Student: The target is a barstar (barnase inhibitor) domain-containing protein from Pectobacteriaceae, and the starting design is an 82-residue minibinder.

Target sequence: MSLHFFQADGFTGLVNRYKSHGYVTISAYFNQAKNIYDVFDEIKASLPLDPPLYSLCNFDAFSDSLFGGLDSLGEHKICVFLVDLKNALKNDDENYSVILDILSDNVSYLKTEGRQVFFFIS

Starting design: SLEKRIKKAQKEVEEYLEKNVKSQLTDEQFEKVVGPAKKIVRRLIVLLGRKGKLPADFEDLKAYVFKKLLNALPDWIRAALN

Backbone model:
């Protein structure tokens, strides 16, 4: 299972553990996000996206650009930490569920390309 | 076969882009749209197949692929122009 849920106060320990095992780590912080548009602002700022995103909130473009960004890193072992994402969208289950589906689809497809990607979500 | 259906869908997408997008771009910019588009088509179809949701009819598969492609295409064109 490549989507993992964690408590935000355990973040530093998890990052250090996976770095020590040779994982490239990427972190996005959603603690100031209050809605889906704030979430996309942080996604645009912190996640690998190729091409960049220009729209305010386009899930299909995000799905494609996240694949392109992760693929372009050229790394075999990647951990992406999405700190406070679940909390940021606690009142928006529909959009939260769409994001989780996008993450899962990317993990699944990249695995067939020989890439191991974990998403840690709090 | 799955590979045959993927290549047919990729050809349909490539022909669409040549007809409707190529004139707006340099050759180099066009390649920045076409290459990723073909990768996305393959990814979409493979994932549908794994989920047991691959349409039996090619026209239904094509409709699904084009819906997803056209929704994302404005961002792809904008990125290619920058």
């Amino acid at each position: 299972m490549s989507l993992h849920f964690f408590q935000a106060d355990g973040f530093t320990g998890l990052v250090n553990r996976y770095k020590s095992h040779g994982y490239v780590t990427i972190s996005a912080y959603f603690n100031q996000a209050k809605n889906i548009y704030d979430v996309f602002d942080e996604i645009k700022a912190s996640l690998p996206l190729d091409p960049p995103l220009y729209s305010l909130c386009n899930f299909d473009a995000f799905s494609d650009s996240l694949f392109g960004g992760l693929d372009s890193l050229g790394e075999h072992k990647i951990c992406v930490f999405l700190v406070d994402l679940k909390n940021a969208l606690k009142n928006d289950d529909e959009n939260y569920s769409v994001i989780l589906d996008i993450l899962s689809d990317n993990v699944s497809y990249l695995k067939t390309e020989g890439r191991q990607v974990f998403f840690f979500i709090s | 076969s799955l590979e045959k259906r993927i290549k047919k869908a990729q050809k349909e997408v490539e022909e669409y882009l040549e007809k409707n997008v190529k004139s707006q771009l340099t050759d180099e910019q066009f390649e920045k749209v076409v290459g990723p588009a073909k990768k996305i088509v393959r990814r979409l179809i493979v994932l549908l197949g794994r989920k047991g949701k691959l349409p039996a009819d090619f026209e239904d598969l094509k409709a699904y692929v084009f819906k997803k492609l056209l929704n994302a295409l404005p961002d792809w064109i904008r990125a290619a122009l920058n």

How do they fit together?

Tutor: Every structure and binding outcome here is a computed prediction, with nothing measured. The binder's helix 2 lies along the target's helical residues D64, F67, D105, S108, Y109 and T112. Its helix 3 runs past the target's D60, A61 and D64 to a loop bearing P51, Y54, S55 and N58. Each variant is compared with the parent sequence, meaning the best design so far.

Student: What does R43N do in the binder's helix 2?

Tutor: It scores below the parent sequence. R43 forms a salt bridge with the target's D64, hydrogen-bonds to S63 and rests against F67 and Y109. Short, neutral asparagine probably cannot span those partners, and the variant has no reliable placement.

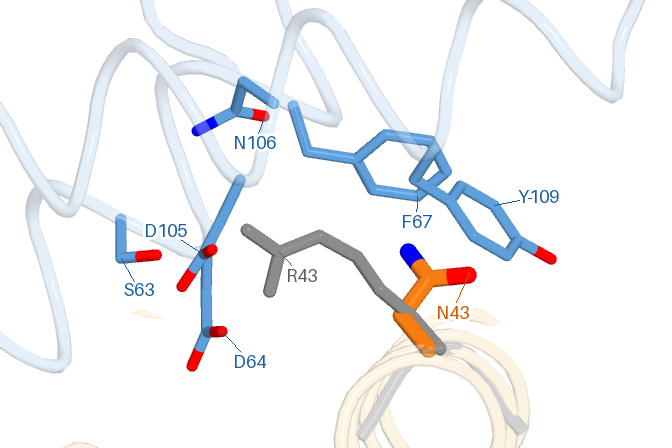
R43N overlaid on the earlier pose near target D64, F67 and Y109, with the old side chain gray, the new one orange and target residues blue. Dashes in these pictures mark polar contacts in a single prediction; the text counts only contacts that most of the models share.

Student: And K68I, in helix 3?

Tutor: Predicted binding is reduced. K68 pairs with the target's negatively charged D60, which isoleucine cannot do. Losing that salt bridge may be why the binder's position becomes uncertain.

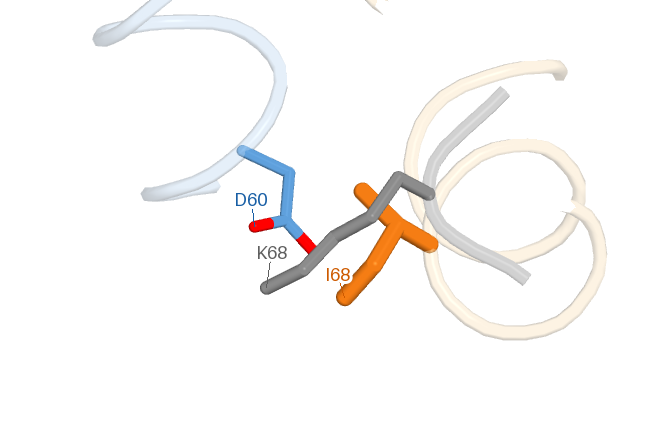
K68I beside target D60.

Student: What about D75L with W76D?

Tutor: This is a poorer predicted binder, with no dependable pose. In helix 3, D75 hydrogen-bonds to the target's S55 and touches A61, while W76 lies against P51 and D64. Leucine's side chain cannot hydrogen-bond, and the new aspartate may repel D64. Either swap could be responsible.

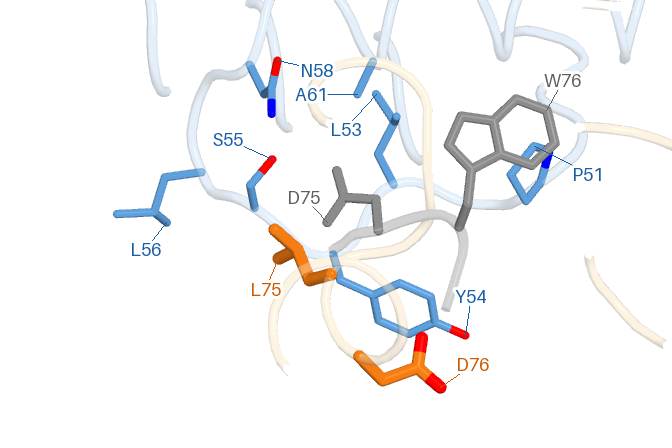
D75L and W76D overlaid on the earlier pose near target P51, S55 and A61.

Student: How do K39Y and K51Q fare together?

Tutor: They score below the parent sequence. In helix 2, K39 only grazes the target's F67 and D71, whereas K51 has a salt bridge to D105. Removing that charge pair is a plausible cause, but the model cannot place this variant firmly, and the tyrosine may contribute too.

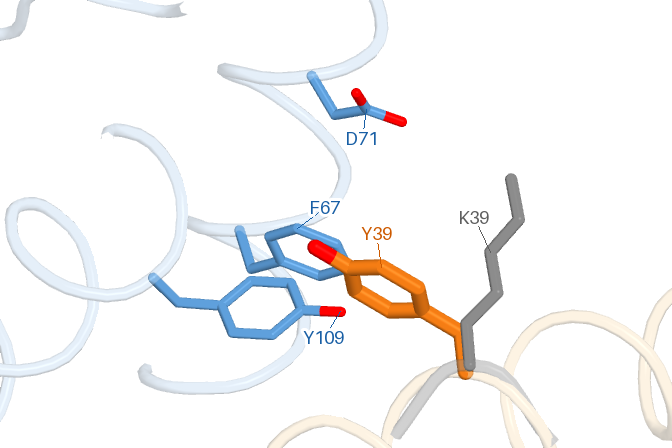
K39Y overlaid on the earlier pose near target F67, D71 and Y109.

Student: Suppose we combine N71S and A79L in helix 3.

Tutor: Predicted binding is reduced, and the docking is uncertain. N71 hydrogen-bonds to the target's D60 and, through its backbone, to N58, while A79 sits against P51. Serine may be too short or leucine too bulky, and the pair doesn't tell us which.

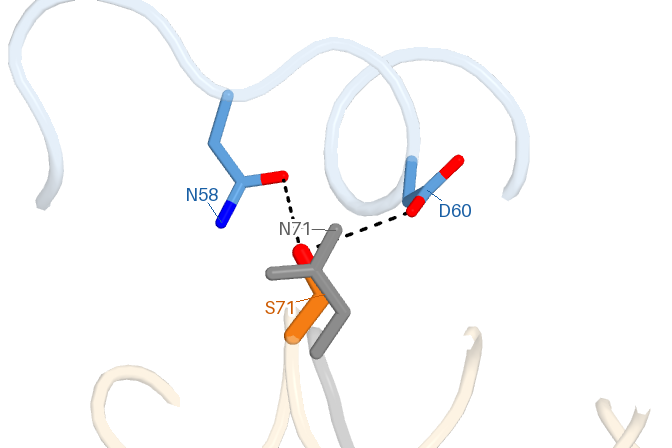
N71S beside target N58 and D60.

Student: What happens with I40F in helix 2?

Tutor: It is a better predicted binder and becomes the parent sequence. Both side chains lean on the target's D64. Elsewhere, the binder's W76 gains a hydrogen bond to D64, and its N82 settles against the target's Y54. The benefit may therefore come from a small shift in seating.

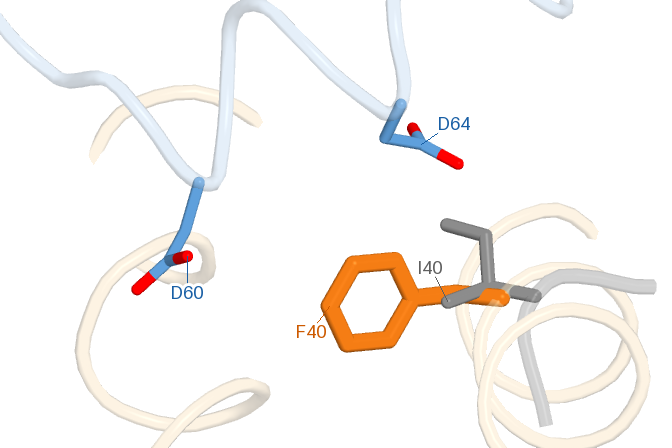
I40F beside target D60 and D64.

Student: How about V46I with A72Q?

Tutor: The pair scores below the parent sequence. Isoleucine keeps valine's contact from helix 2 to the target's Y109. In helix 3, A72 touches the target's D60 and A61, while glutamine stays against A61 and hydrogen-bonds to its backbone. The binder's N71 gains a bond to N58, but its R50 and D75 lose bonds to the backbones of target S108 and Y54. Those losses may outweigh the gains, though neither swap is isolated.

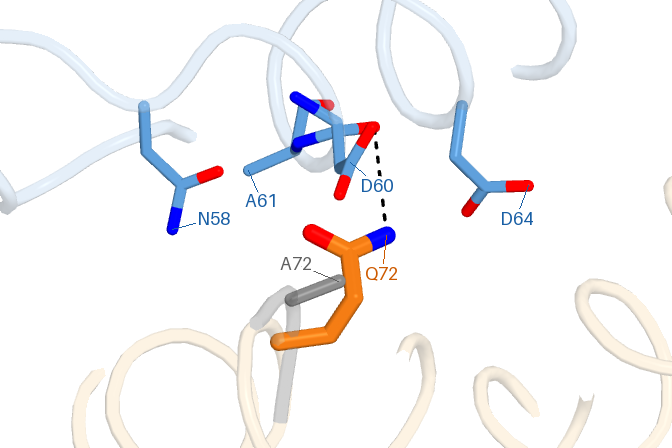
A72Q among target N58, D60, A61 and D64.

Student: And A79K?

Tutor: Predicted binding is sharply reduced, leaving no trustworthy pose. The binder's small alanine fits against the target's P51, and a long, charged lysine probably suits that proline ring poorly.

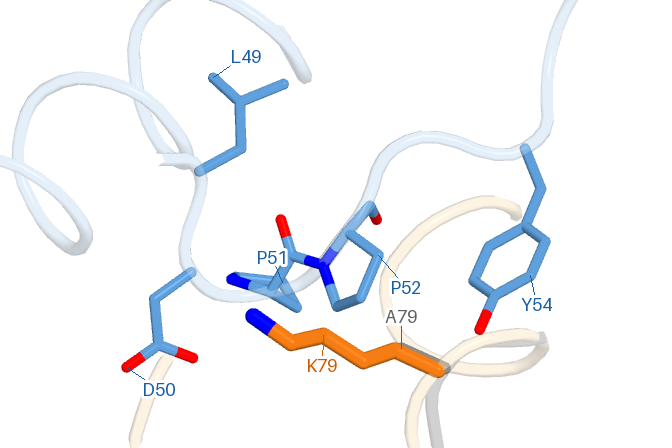
A79K overlaid on the earlier pose near target D50, P51 and Y54.

Student: What does W76N give?

Tutor: A much poorer predicted binder. W76 both lies against the target's D64 and hydrogen-bonds to it. Asparagine can donate a hydrogen bond too, but likely lacks the reach, and no convincing arrangement emerges.

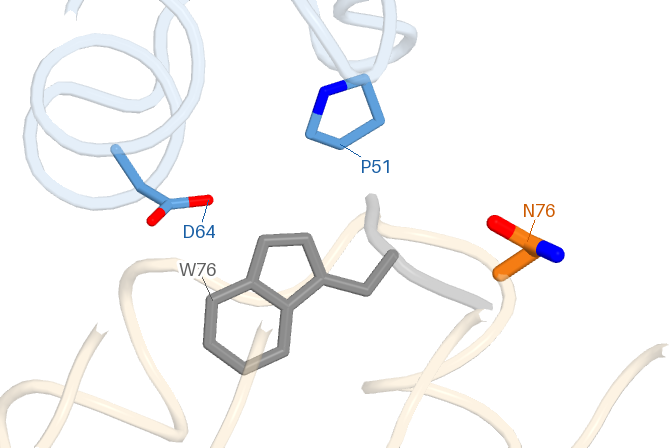
W76N overlaid on the earlier pose near target P51 and D64.

Student: What about A72F?

Tutor: It scores far below the parent sequence. The binder's A72 sits close against the target's D60 and A61. The variant's placement is unreliable, but I would infer that a rigid aromatic ring crowds that space.

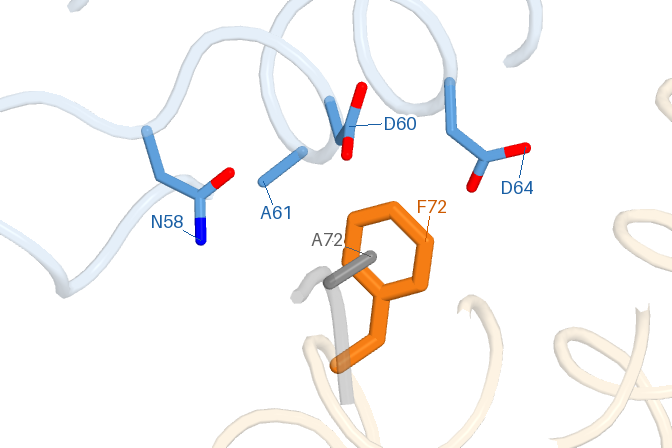
A72F among target N58, D60, A61 and D64.

Student: How does N71Q compare?

Tutor: Predicted binding is reduced. Glutamine keeps the backbone bond to the target's N58 and still touches D60, but no longer hydrogen-bonds to it. The binder's D75 also loses its hold on target Y54. The extra carbon seems to carry the amide out of position.

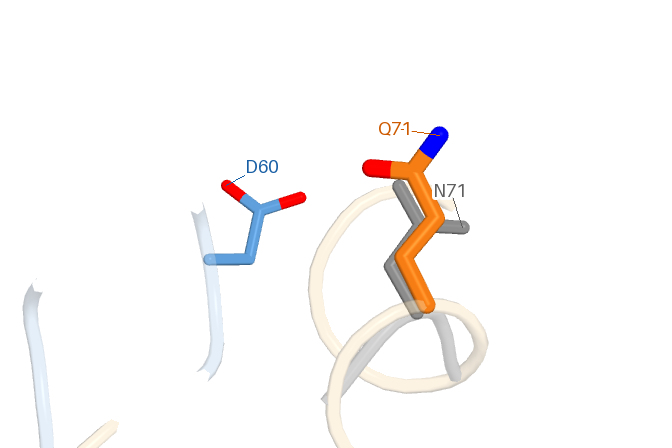
N71Q beside target D60.

Student: And W76R?

Tutor: Predicted binding is greatly improved, so this becomes the parent sequence. Where tryptophan offers the target's D64 a neutral hydrogen bond, arginine forms a salt bridge. It also hydrogen-bonds to the target's S65 and the backbone of A61, and lies along P51 and A61. Length combined with positive charge appears to suit this acidic spot.

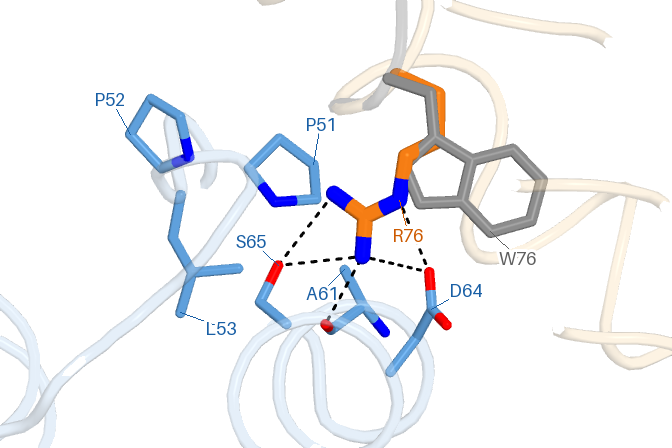
W76R among target P51, A61, D64 and S65.

Student: What does D75N do next door?

Tutor: It scores above the parent sequence and replaces it. Aspartate bonds to the target's S55 and the backbones of Y54 and S55. Asparagine instead bonds to the backbones of P52 and Y54, nestling against L53 and A61. Its amide can donate a hydrogen bond as well as accept one, and it removes a negative charge facing an acidic target. That may explain the gain, even though the binder's A72 and R76 lose contact with target A61.

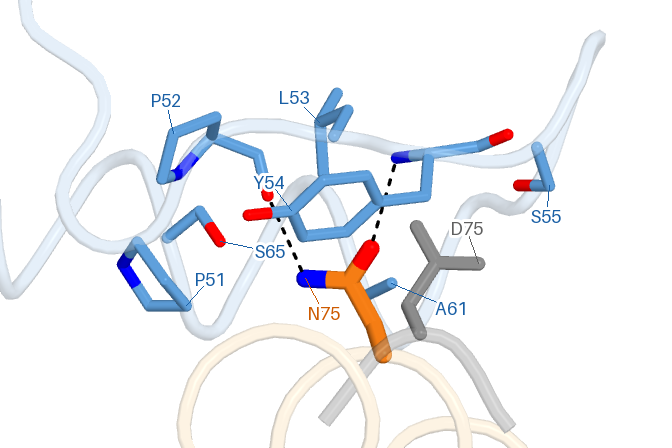
D75N beside target P52, L53, Y54, S55 and A61.

Student: Back in helix 2, what about R50N?

Tutor: Predicted binding is essentially unchanged, and the parent sequence stays. R50 hydrogen-bonds to the target's S108 and T112, whereas asparagine merely brushes T112. Those bonds apparently add little, perhaps because water can satisfy the same groups.

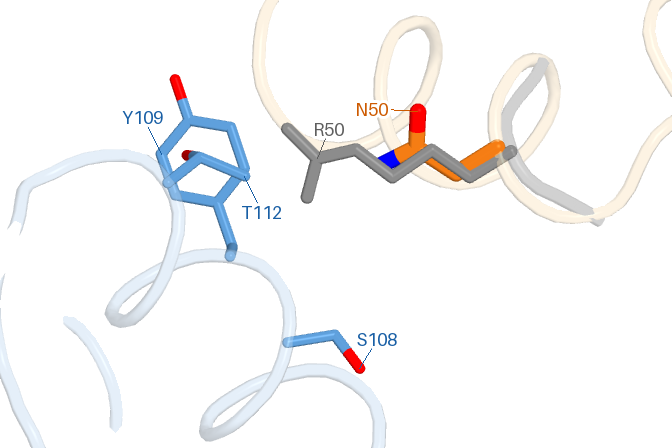
R50N near target S108, Y109 and T112.

Student: What if F40I is combined with R78Q?

Tutor: That makes a better predicted binder, and both swaps enter the parent sequence. Position 40 returns to isoleucine, still against the target's D64, and Q78 in helix 3 touches Y54 as arginine does. The binder's N75 gains contact with target Y54, while its R50 loses a bond to the backbone of S108. These small changes don't clearly explain the result, and neither swap can take the credit alone.

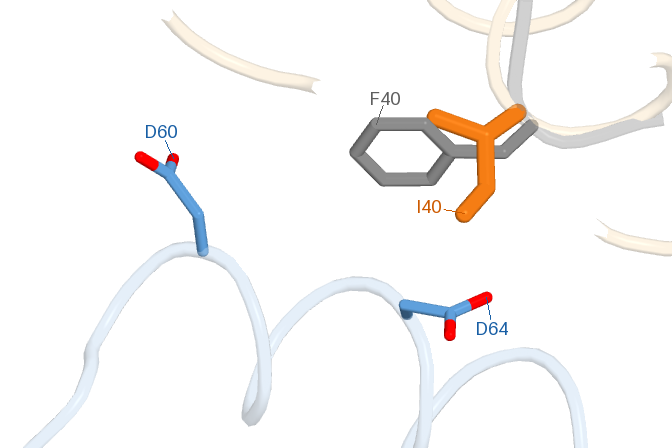
F40I beside target D60 and D64.

Student: How does R76N fare in this background?

Tutor: It scores far below the parent sequence and has no settled pose. R76 bridges to the target's D64 and rests on P51. Asparagine does badly in place of either tryptophan or arginine, which suggests that this position needs reach.

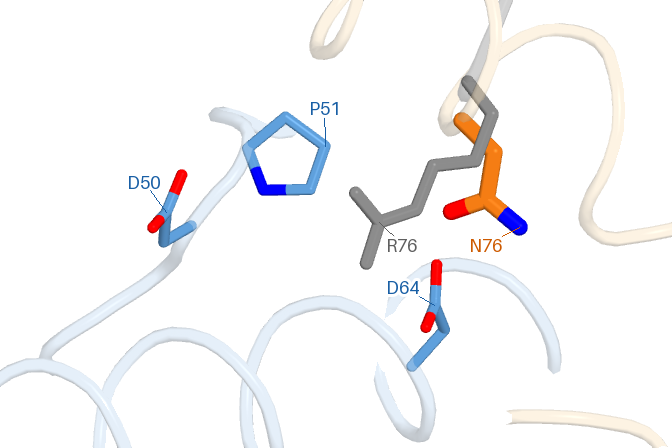
R76N overlaid on the earlier pose near target D50, P51 and D64.

Student: And A72I?

Tutor: It scores about level with the parent sequence, which is kept. Isoleucine retains alanine's contact with the target's D60 and adds D64, while the binder's K68 loses some contact with D60. There seems to be room for moderate bulk in this background, but no reward for it.

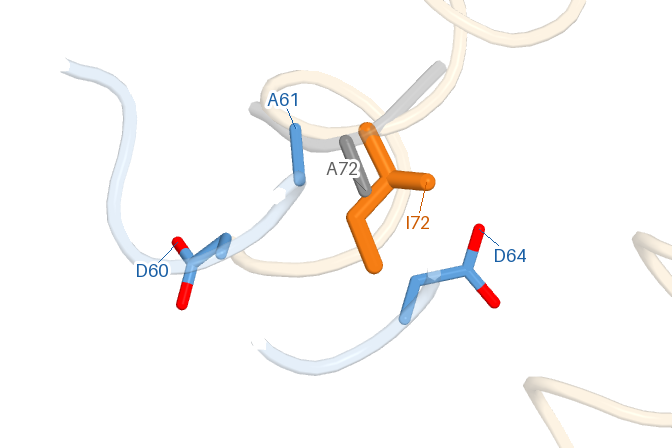
A72I among target D60, A61 and D64.

Student: What about N75I?

Tutor: This is a far poorer predicted binder. Isoleucine touches the target's P51, Y54 and A61, but cannot make asparagine's hydrogen bonds to the backbones of P52 and Y54. The binder's A72 and A79 also lose contact with target D60 and Y54, respectively, although R50 regains its bond to the S108 backbone. Nonpolar contact seems a poor substitute for bonding to this loop.

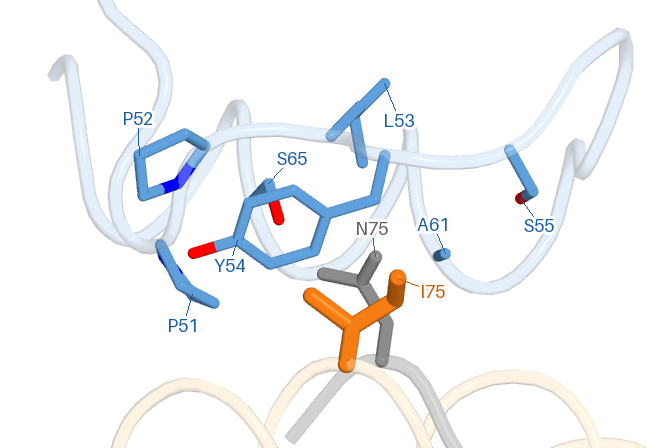
N75I beside target P51, P52, Y54 and A61.

Student: Which design comes out best overall?

Tutor: The one carrying D75N, W76R and R78Q, with position 40 back at isoleucine. It scores far above the starting design, and its interface is predicted with confidence.

Final design: SLEKRIKKAQKEVEEYLEKNVKSQLTDEQFEKVVGPAKKIVRRLIVLLGRKGKLPADFEDLKAYVFKKLLNALPNRIQAALN

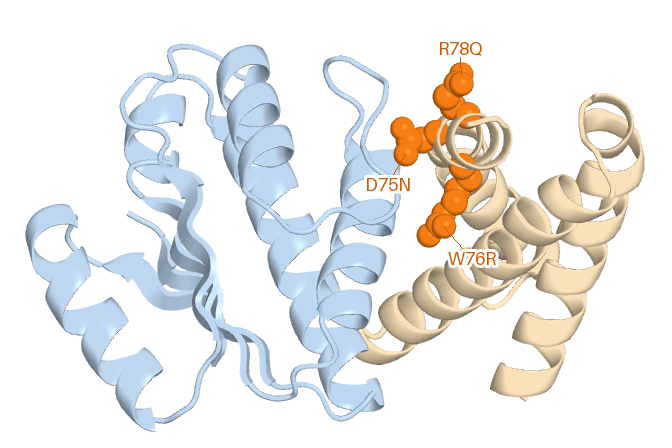
The final complex, with the target pale blue, the binder pale orange and side chains that differ from the start shown as orange spheres.

Student: So what does this target want from a binder?

Tutor: The predictions favor long, positive side chains facing its aspartates: binder R43 and R76 at target D64, and K68 at D60. Binder K51 at target D105 may belong with them, though it changes only alongside another swap. They also favor short amides that fit precisely, with binder N71 bonding to target D60 and N75 to the backbone of the P52 to Y54 loop.

Alanine suits binder position 79, against target P51, and position 72, where isoleucine is also tolerated. The binder's V46 and L47 cover target Y109, but their individual worth is untested. Position 40 accommodates isoleucine or phenylalanine, and R50 looks replaceable.

The predictions argue against asparagine at binder positions 43 and 76, isoleucine at 68 and 75, glutamine at 71, phenylalanine at 72 and lysine at 79. On this surface, they favor matching charge, reach and hydrogen bonding over adding hydrophobic bulk.